# Substitutions in a minibinder against Brachyspira HPr

The target was HPr, the phosphocarrier protein of the phosphotransferase system, from Brachyspira.

Target sequence: MESFKYIINNTNNIHARPLSELAKIAKDSECDVTIIKDNTSKDIKKIIGIMQLGLKVGDEVIINIKGENKLKENEAKKNILNFFKTNF

Starting binder: SEEEAQDELAIDLQADDLVEMAEEGVPPAAFKEALKVVLREAKSKGASIDNFDEIFNEFTRAAGKGGLRRARRIVRRAIKLMLKNARRNQ

Backbone model:
């Protein structure tokens, strides 16, 4: 399992189309990817759930990535973190 | 087109989420809030949501009869229409 923490800098892309791009990255990674805010955990492929988190600038989230092996987990982490840096 | 493919993915993911909530038996109030989240973007871009209650009633009626494929089709069609209206208003 791989993981990273992220502090939300921008909420303009927290809507269906950018979130569907993130969901596709997670699906293509063949890893189970979850976002955690406080005590609430959501699969990032469930984009309505992400929109319901009510993410604000300054919120800290934890991204957990569980895959078949470390290579897939590390590639998923790289791609998802890059997406977060670009969009959030 | 790539834009159309991305819209279809967003539509499918939202419809799948809503159907899964119905399958899991989430309370009607929680489902209604999820449907509002899905429809809110179109409203903020000026689209009408006069038929919100109709969409909610049609979906819950279909899902209550075990017709999850029909329920999925109902919300998918509603989301598609809202995305079409949002483009026209941009």
């Amino acid at each position: 399992m791989e993981s990273f923490k992220y502090i939300i800098n921008n909420t303009n892309n927290i809507h269906a189309r950018p979130l569907s791009e993130l969901a596709k990255i997670a699906k293509d990674s063949e890893c189970d990817v979850t976002i955690i805010k406080d005590n609430t955990s959501k699969d990032i492929k469930k984009i309505i759930g992400i929109m319901q988190l009510g993410l604000k600038v300054g919120d800290e989230v934890i991204i957990n990535i569980k895959g078949e092996n470390k290579l897939k987990e590390n590639e998923a982490k790289k791609n998802i973190l890059n997406f977060f840096k670009t969009n959030f | 087109s790539e834009e159309e493919a991305q819209d279809e993915l967003a539509i499918d993911l939202q419809a799948d989420d809503l159907v899964e909530m119905a399958e899991e038996g989430v309370p009607p109030a929680a489902f209604k809030e999820a449907l509002k989240v899905v429809l809110r973007e179109a409203k903020s871009k000026g689209a009408s949501i006069d038929n919100f209650d109709e969409i909610f009633n049609e979906f819950t009626r279909a899902a209550g009869k075990g017709g999850l494929r029909r329920a999925r089709r109902i919300v998918r069609r509603a989301i598609k229409l809202m995305l079409k209206n949002a483009r026209r208003n941009q």

All the structures and binding outcomes here were computed, and none was measured.

## E20D

With E20D in place, predicted binding was about the same as for the starting design, which remained the baseline. The binder's Glu20, on helix 1, formed a salt bridge with target Lys46, and the shorter Asp20 kept it. Either acid apparently had enough reach.

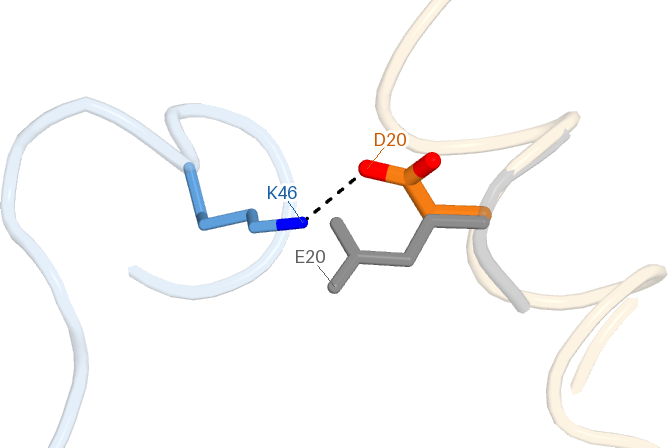
E20D beside target Lys46, with the old side chain in gray, the new one in orange and the target in blue. Each close-up shows one of several predicted models, with close polar atoms joined by dashes; the description keeps to bonds found in a majority of the models.

## L9Y

Provided L9Y was present, the binder's modelled hold on the target tightened, and this mutant became the baseline. Leu9 on helix 1 had rested against target Ser20 and Lys24, and Tyr9 extended that contact to Ala23. Elsewhere, binder Gln6 gained a hydrogen bond to the backbone of target Ser20, while binder Glu3 lost its salt bridge to target Arg17. The broader ring may have helped in this setting by covering more of the target helix.

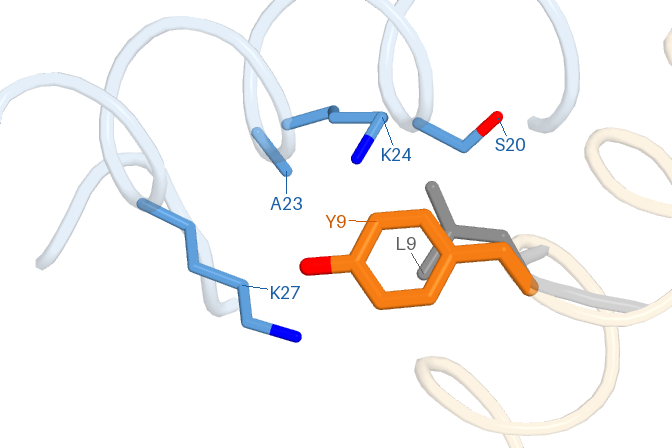
L9Y with target Ser20, Ala23, Lys24 and Lys27.

## D17I

When it came to D17I, predicted binding got far worse. Asp17 on helix 1 had lain against target Lys46 and Ile48 and hydrogen-bonded to the backbone of Ile47. The mutant could not be placed reliably on the target, so its contacts were unknown. An isoleucine side chain cannot accept a hydrogen bond, which made the loss of that backbone anchor a likely cause.

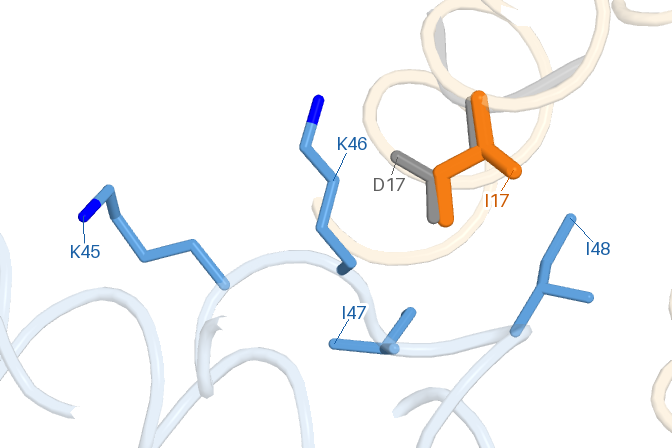
D17I laid onto the baseline's pose, near target Lys46, Ile47 and Ile48.

## D17E

The binder was modified through D17E, and its predicted affinity rose, making this the new baseline. Glu17 kept the contacts with target Lys46 and Ile48, and its hydrogen bonds reached the backbone of Ile48 and Gly49 as well as Ile47. Binder Val37 also gained contact with target Ile48 and Gln52.

Target Ile47 to Gly49 sat at the start of a helix, where backbone NH groups typically lack partners and suit a negative charge. The extra methylene probably let the carboxylate cap that helix more fully.

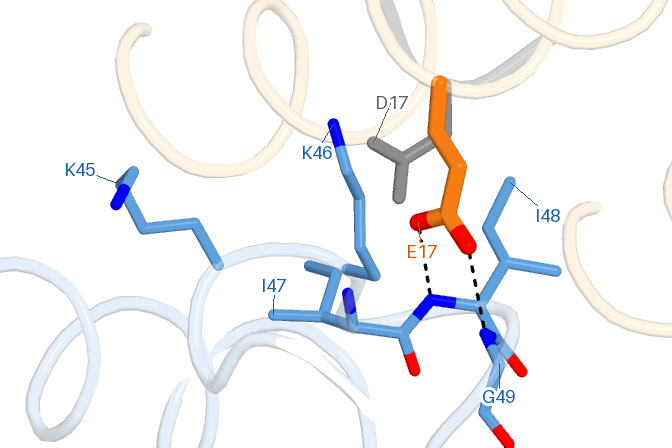
D17E with the target stretch from Lys45 to Gly49.

## L13F

With L13F in place, computed binding was weaker than for the baseline. Leu13 on helix 1 touched target Ser20 and Ile47, and Phe13 added Ala23 and Lys45 to those partners. Binder Ala10 also met target Ala16, but binder Gln6 lost its hydrogen bonds to target Ser20 and its contact with Glu21. The bulkier ring may have shifted how helix 1 sat, costing more than its new contacts returned.

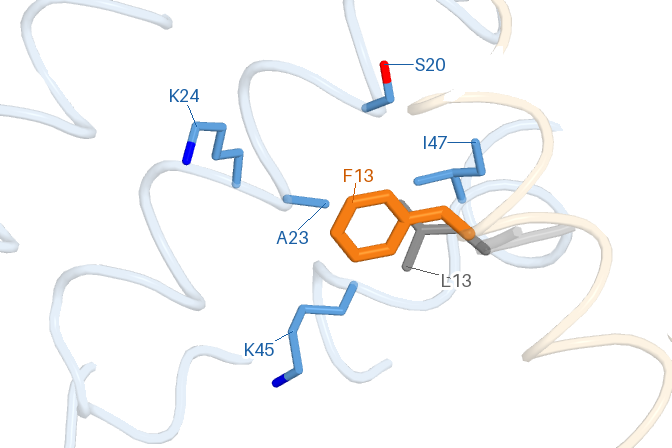
L13F among target Ser20, Ala23, Lys24, Lys45 and Ile47.

## E41D

When E41D was present, the predicted hold on the target was about unchanged, and the baseline kept Glu41. This helix 2 residue hydrogen-bonded to target His15. Asp41 kept that bond, nestled against target His15, Ala16 and Met51, and added a hydrogen bond to the Ala16 backbone. The contacts did not explain why that brought no gain.

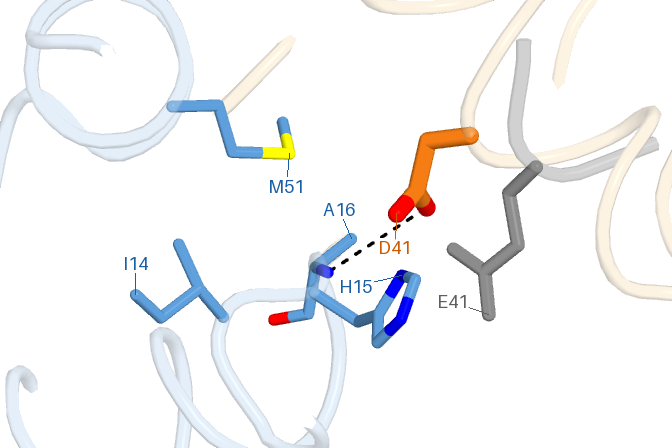
E41D with target Ile14, His15, Ala16 and Met51.

## L83Y

As for L83Y, modelled binding stayed where it was, and so did the baseline. Leu83 on helix 4 had no consistent contact with the target, and Tyr83 only grazed target Ala16, probably too lightly to matter. Binder Glu41 lost its hydrogen bond to target His15 without evident cost.

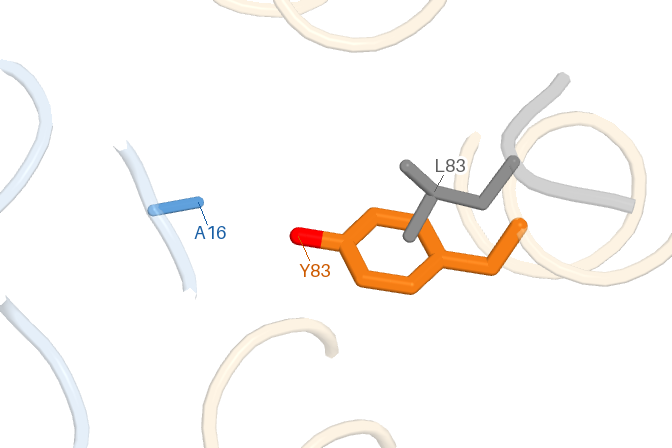
L83Y near target Ala16.

## Q6Y, E20W, A34W and V37N

Q6Y, E20W, A34W and V37N went in together, and predicted affinity fell sharply, with no dependable bound structure to inspect. On helix 1, Gln6 had hydrogen-bonded to target Ser20 and touched Arg17 and Glu21, while Glu20 had paired with target Lys46. On helix 2, Ala34 had skimmed target Ile48 and Gln52, and Val37 had sat against both and Met51. Crowding by the large rings, the lost charge or a polar asparagine on a greasy patch could each have contributed.

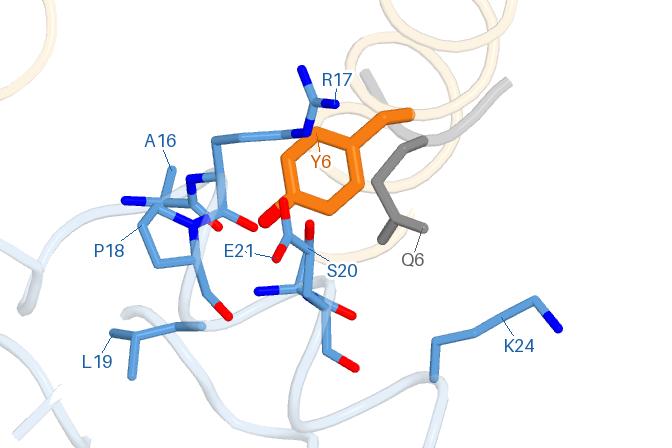
Q6Y laid onto the baseline's pose, near target Arg17, Ser20, Glu21 and Lys24.

## Q6E, Q14M, E41D and L83Y

With Q6E, Q14M, E41D and L83Y in place, predicted binding was stronger, and all four entered the baseline. Glu6 gave up the hydrogen bonds to target Ser20 and formed a salt bridge with Arg17, though it lay near the like charge of target Glu21. Met14 on helix 1 kept glutamine's contacts with target Ile47 and Ile48 and added Ala16, putting a nonpolar side chain on a nonpolar surface.

Asp41 again bonded to target His15 and the Ala16 backbone, while Tyr83 only brushed Ala16. Binder Ala10 and Lys45 gained contact with target Ala16 and His15, respectively. E41D and L83Y had each been neutral alone, which hinted at Q6E or Q14M, but neither was isolated and the substitutions may have cooperated.

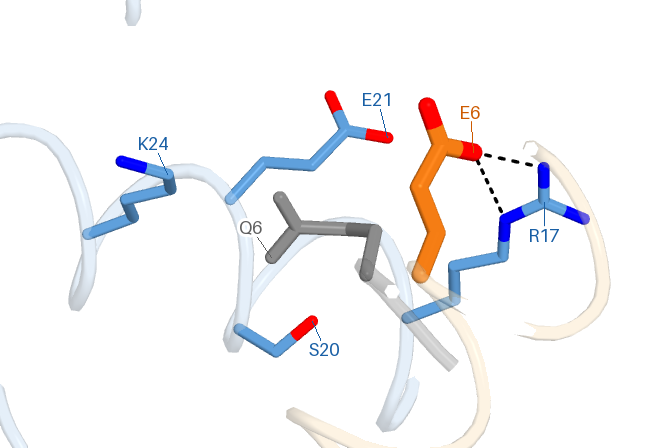
Q6E with target Arg17, Ser20, Glu21 and Lys24.

## D41S

Once D41S was present, the modelled hold loosened greatly. Ser41 still touched target Met51 but lost His15 and the hydrogen bond to the Ala16 backbone. Binder Val37 came away from target Ile48 and Gln52, and binder Lys43 replaced binder Lys45 against target His15. Since both acids had served at position 41, serine probably lacked the reach or charge to secure helix 2.

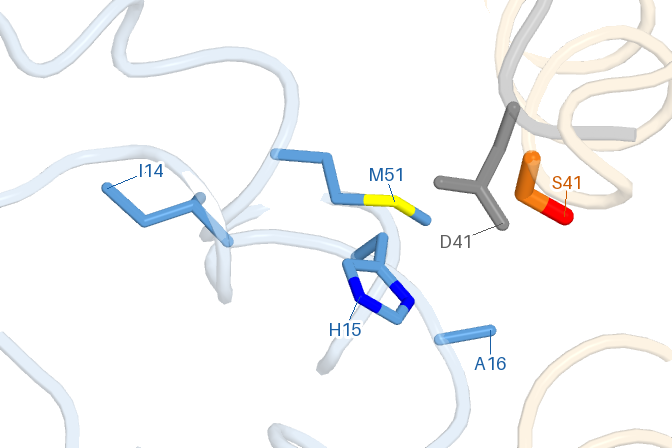
D41S with target Ile14, His15, Ala16 and Met51.

## E6D, Y9I, L13F and L18F

When it came to E6D, Y9I, L13F and L18F, all on helix 1, predicted binding got worse. Asp6 touched target Arg17 without the salt bridge, and Ile9 kept only a faint contact with target Ser20. Phe13 left target Ile47 for Ala23, Lys24 and Lys45, while Phe18 met target Ile48 as leucine had.

Binder Glu24 gained a salt bridge to target Lys46 and binder Asp41 moved against target Ala16, but binder Lys45 lost target His15. L13F had already hurt alone, making it a plausible contributor.

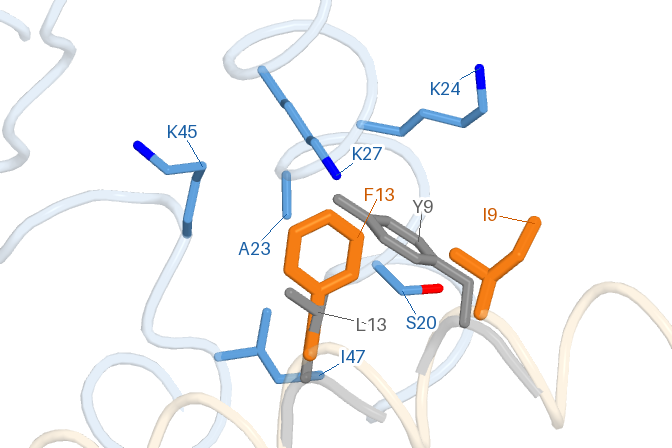
L13F and Y9I with target Ser20, Ala23, Lys24, Lys27, Lys45 and Ile47.

## E17M

The binder was altered through E17M, and its computed affinity fell steeply. Met17 still lay against target Lys46 and Ile48, but the backbone hydrogen bonds to Ile47, Ile48 and Gly49 vanished. Binder Glu6 also lost its salt bridge to target Arg17. Methionine roughly matches glutamate in length, so the carboxylate was probably what mattered.

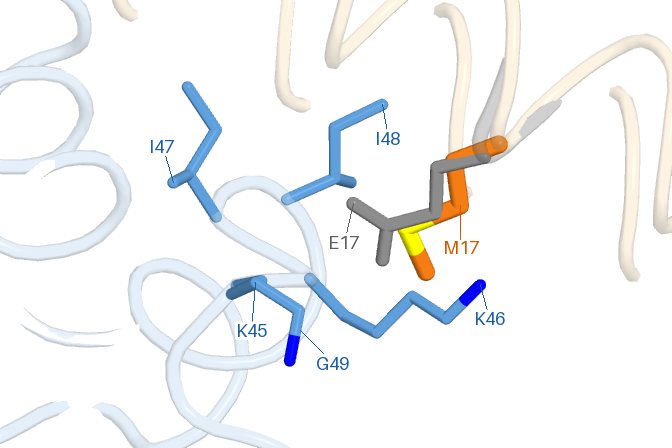
E17M with the target stretch from Lys45 to Gly49.

## A34Y

With A34Y in place, predicted binding about matched the baseline, which kept Ala34. Where alanine had hardly reached the target, Tyr34 lay against target Ile48, Gly49 and Gln52 and hydrogen-bonded to Lys42 and Gln52. Such bonds may have done little more than replace those made with water.

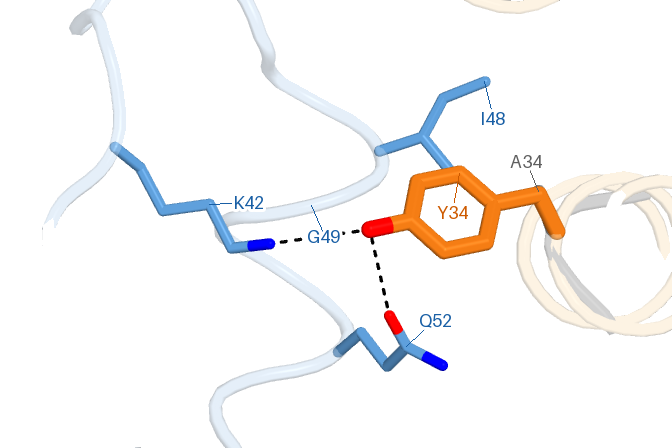
A34Y with target Lys42, Ile48, Gly49 and Gln52.

## E17P, A34I, V38L and D41V

When E17P, A34I, V38L and D41V were present, the predicted hold loosened drastically, and no trustworthy complex emerged. The mutant lacked both acids that had bonded to the target backbone, and proline could also have distorted helix 1. Ala34 and Val38, both beside target Ile48, became bulkier. Earlier single substitutions pointed toward the lost acids, though the effects could not be separated.

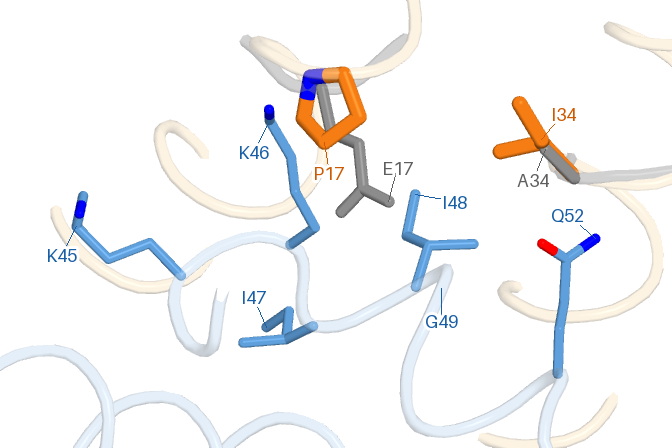
E17P and A34I laid onto the baseline's pose, near target Lys45 to Gly49 and Gln52.

## Y9R

As for Y9R, modelled binding stayed about where it was, and Tyr9 was retained. Arg9 kept the contacts with target Ser20 and Lys24 but lost Ala23. Its long aliphatic stem may have stood in adequately for the ring.

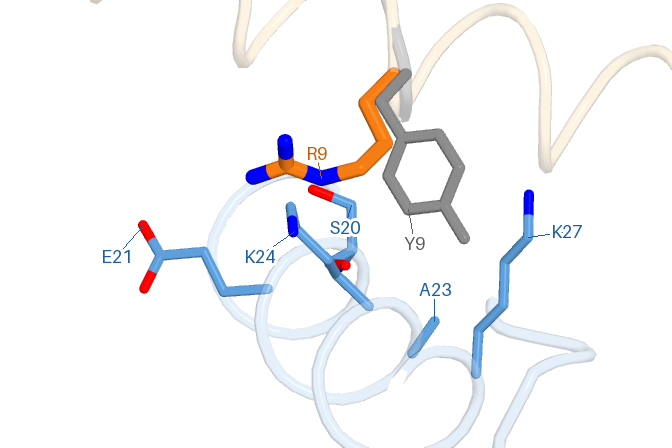
Y9R with target Ser20, Glu21, Ala23, Lys24 and Lys27.

## A10K, E17L, L18R and E33I

A10K, E17L, L18R and E33I were introduced together, and predicted affinity dropped far below the baseline, leaving the binder's placement uncertain. Binder Ala10 and Leu18 had touched target Ala16 and Ile48, respectively, while Glu33 on helix 2 had only grazed target Gln52. Losing the Glu17 carboxylate might have been enough, and long, charged side chains facing nonpolar residues may have added to the damage.

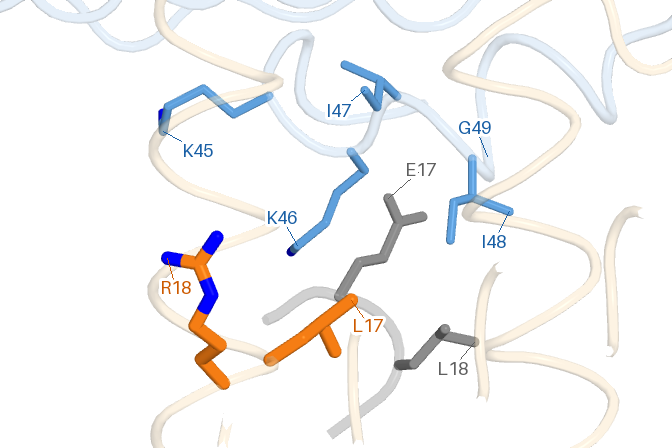
E17L and L18R laid onto the baseline's pose, near target Lys45 to Gly49.

## K65L

With K65L in place, computed binding was about the same, and the baseline stood. Neither side chain at this helix 3 position made lasting contact with the target, which probably explained the result. Binder Arg87 came near the like charge of target Arg17 without apparent penalty.

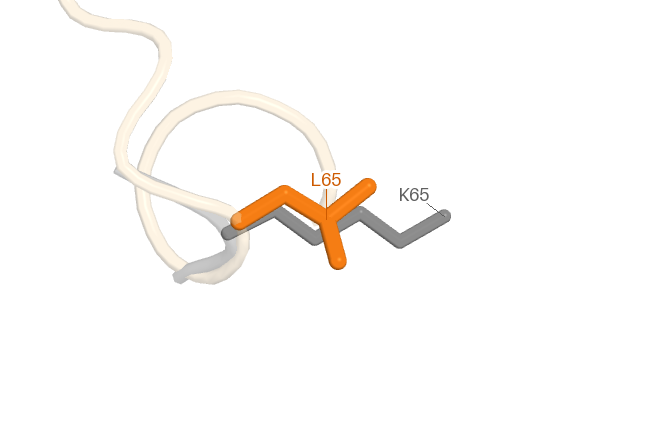
K65L, with no target residue close enough to be drawn.

## Y9L

When Y9L was present, the predicted hold stayed about level, and the baseline kept Tyr9. Leu9 touched target Ser20 and Lys24 and gave up Ala23. This undid a substitution that had helped earlier, so tyrosine's advantage seemed to depend on context, perhaps fading once other parts of the interface had changed.

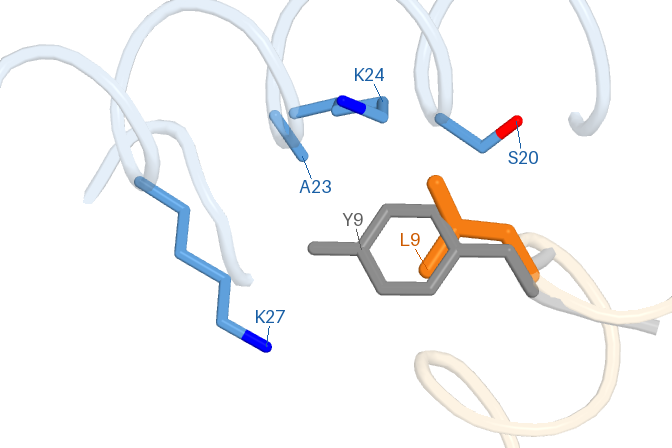
Y9L with target Ser20, Ala23, Lys24 and Lys27.

## S44E

The binder was changed through S44E, and its predicted affinity held steady, so the substitution was not carried forward. Ser44 on helix 2 had scarcely reached target His15. Glu44 rested against it, but that added contact apparently counted for little.

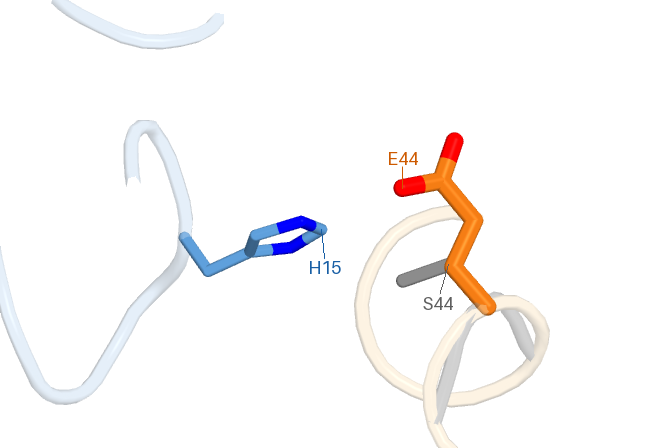
S44E beside target His15.

## The final design and what this target wants

The best design carried Q6E, L9Y, Q14M, D17E, E41D and L83Y. It was predicted to bind far better than the start, with a confidently modelled interface.

Final sequence: SEEEAEDEYAIDLMADELVEMAEEGVPPAAFKEALKVVLRDAKSKGASIDNFDEIFNEFTRAAGKGGLRRARRIVRRAIKLMYKNARRNQ

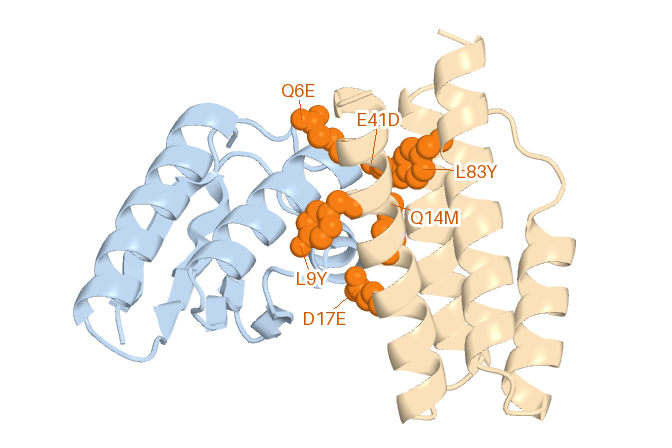
The final complex, with the target in pale blue, the binder in pale orange and side chains that differ from the start as orange spheres.

Above all, the predictions favored acids at binder positions 17 and 41. Glutamate did best at 17, where it bonded to the backbone of target Ile47 to Gly49. At 41, either acid engaged target His15, and aspartate also reached the Ala16 backbone. Every mutant lacking an acid at either position fared far worse.

Around these anchors, the favored design covered target Ala16, Ile47, Ile48 and Met51 with the binder's nonpolar Ala10, Leu13, Met14, Leu18, Val37 and Val38. Binder Glu3, Glu6 and Asp7 paired with target Arg17, and either acid at binder position 20 paired with target Lys46, though most of these residues were never tested singly. Binder position 9 eventually accepted tyrosine, leucine or arginine, and single substitutions at 34, 44, 65 and 83 made little difference.

The predictions argued against removing either anchoring carboxylate, enlarging Leu13 to phenylalanine, or adding several bulky side chains to the interface at once. Extra contacts alone were a poor guide to predicted affinity.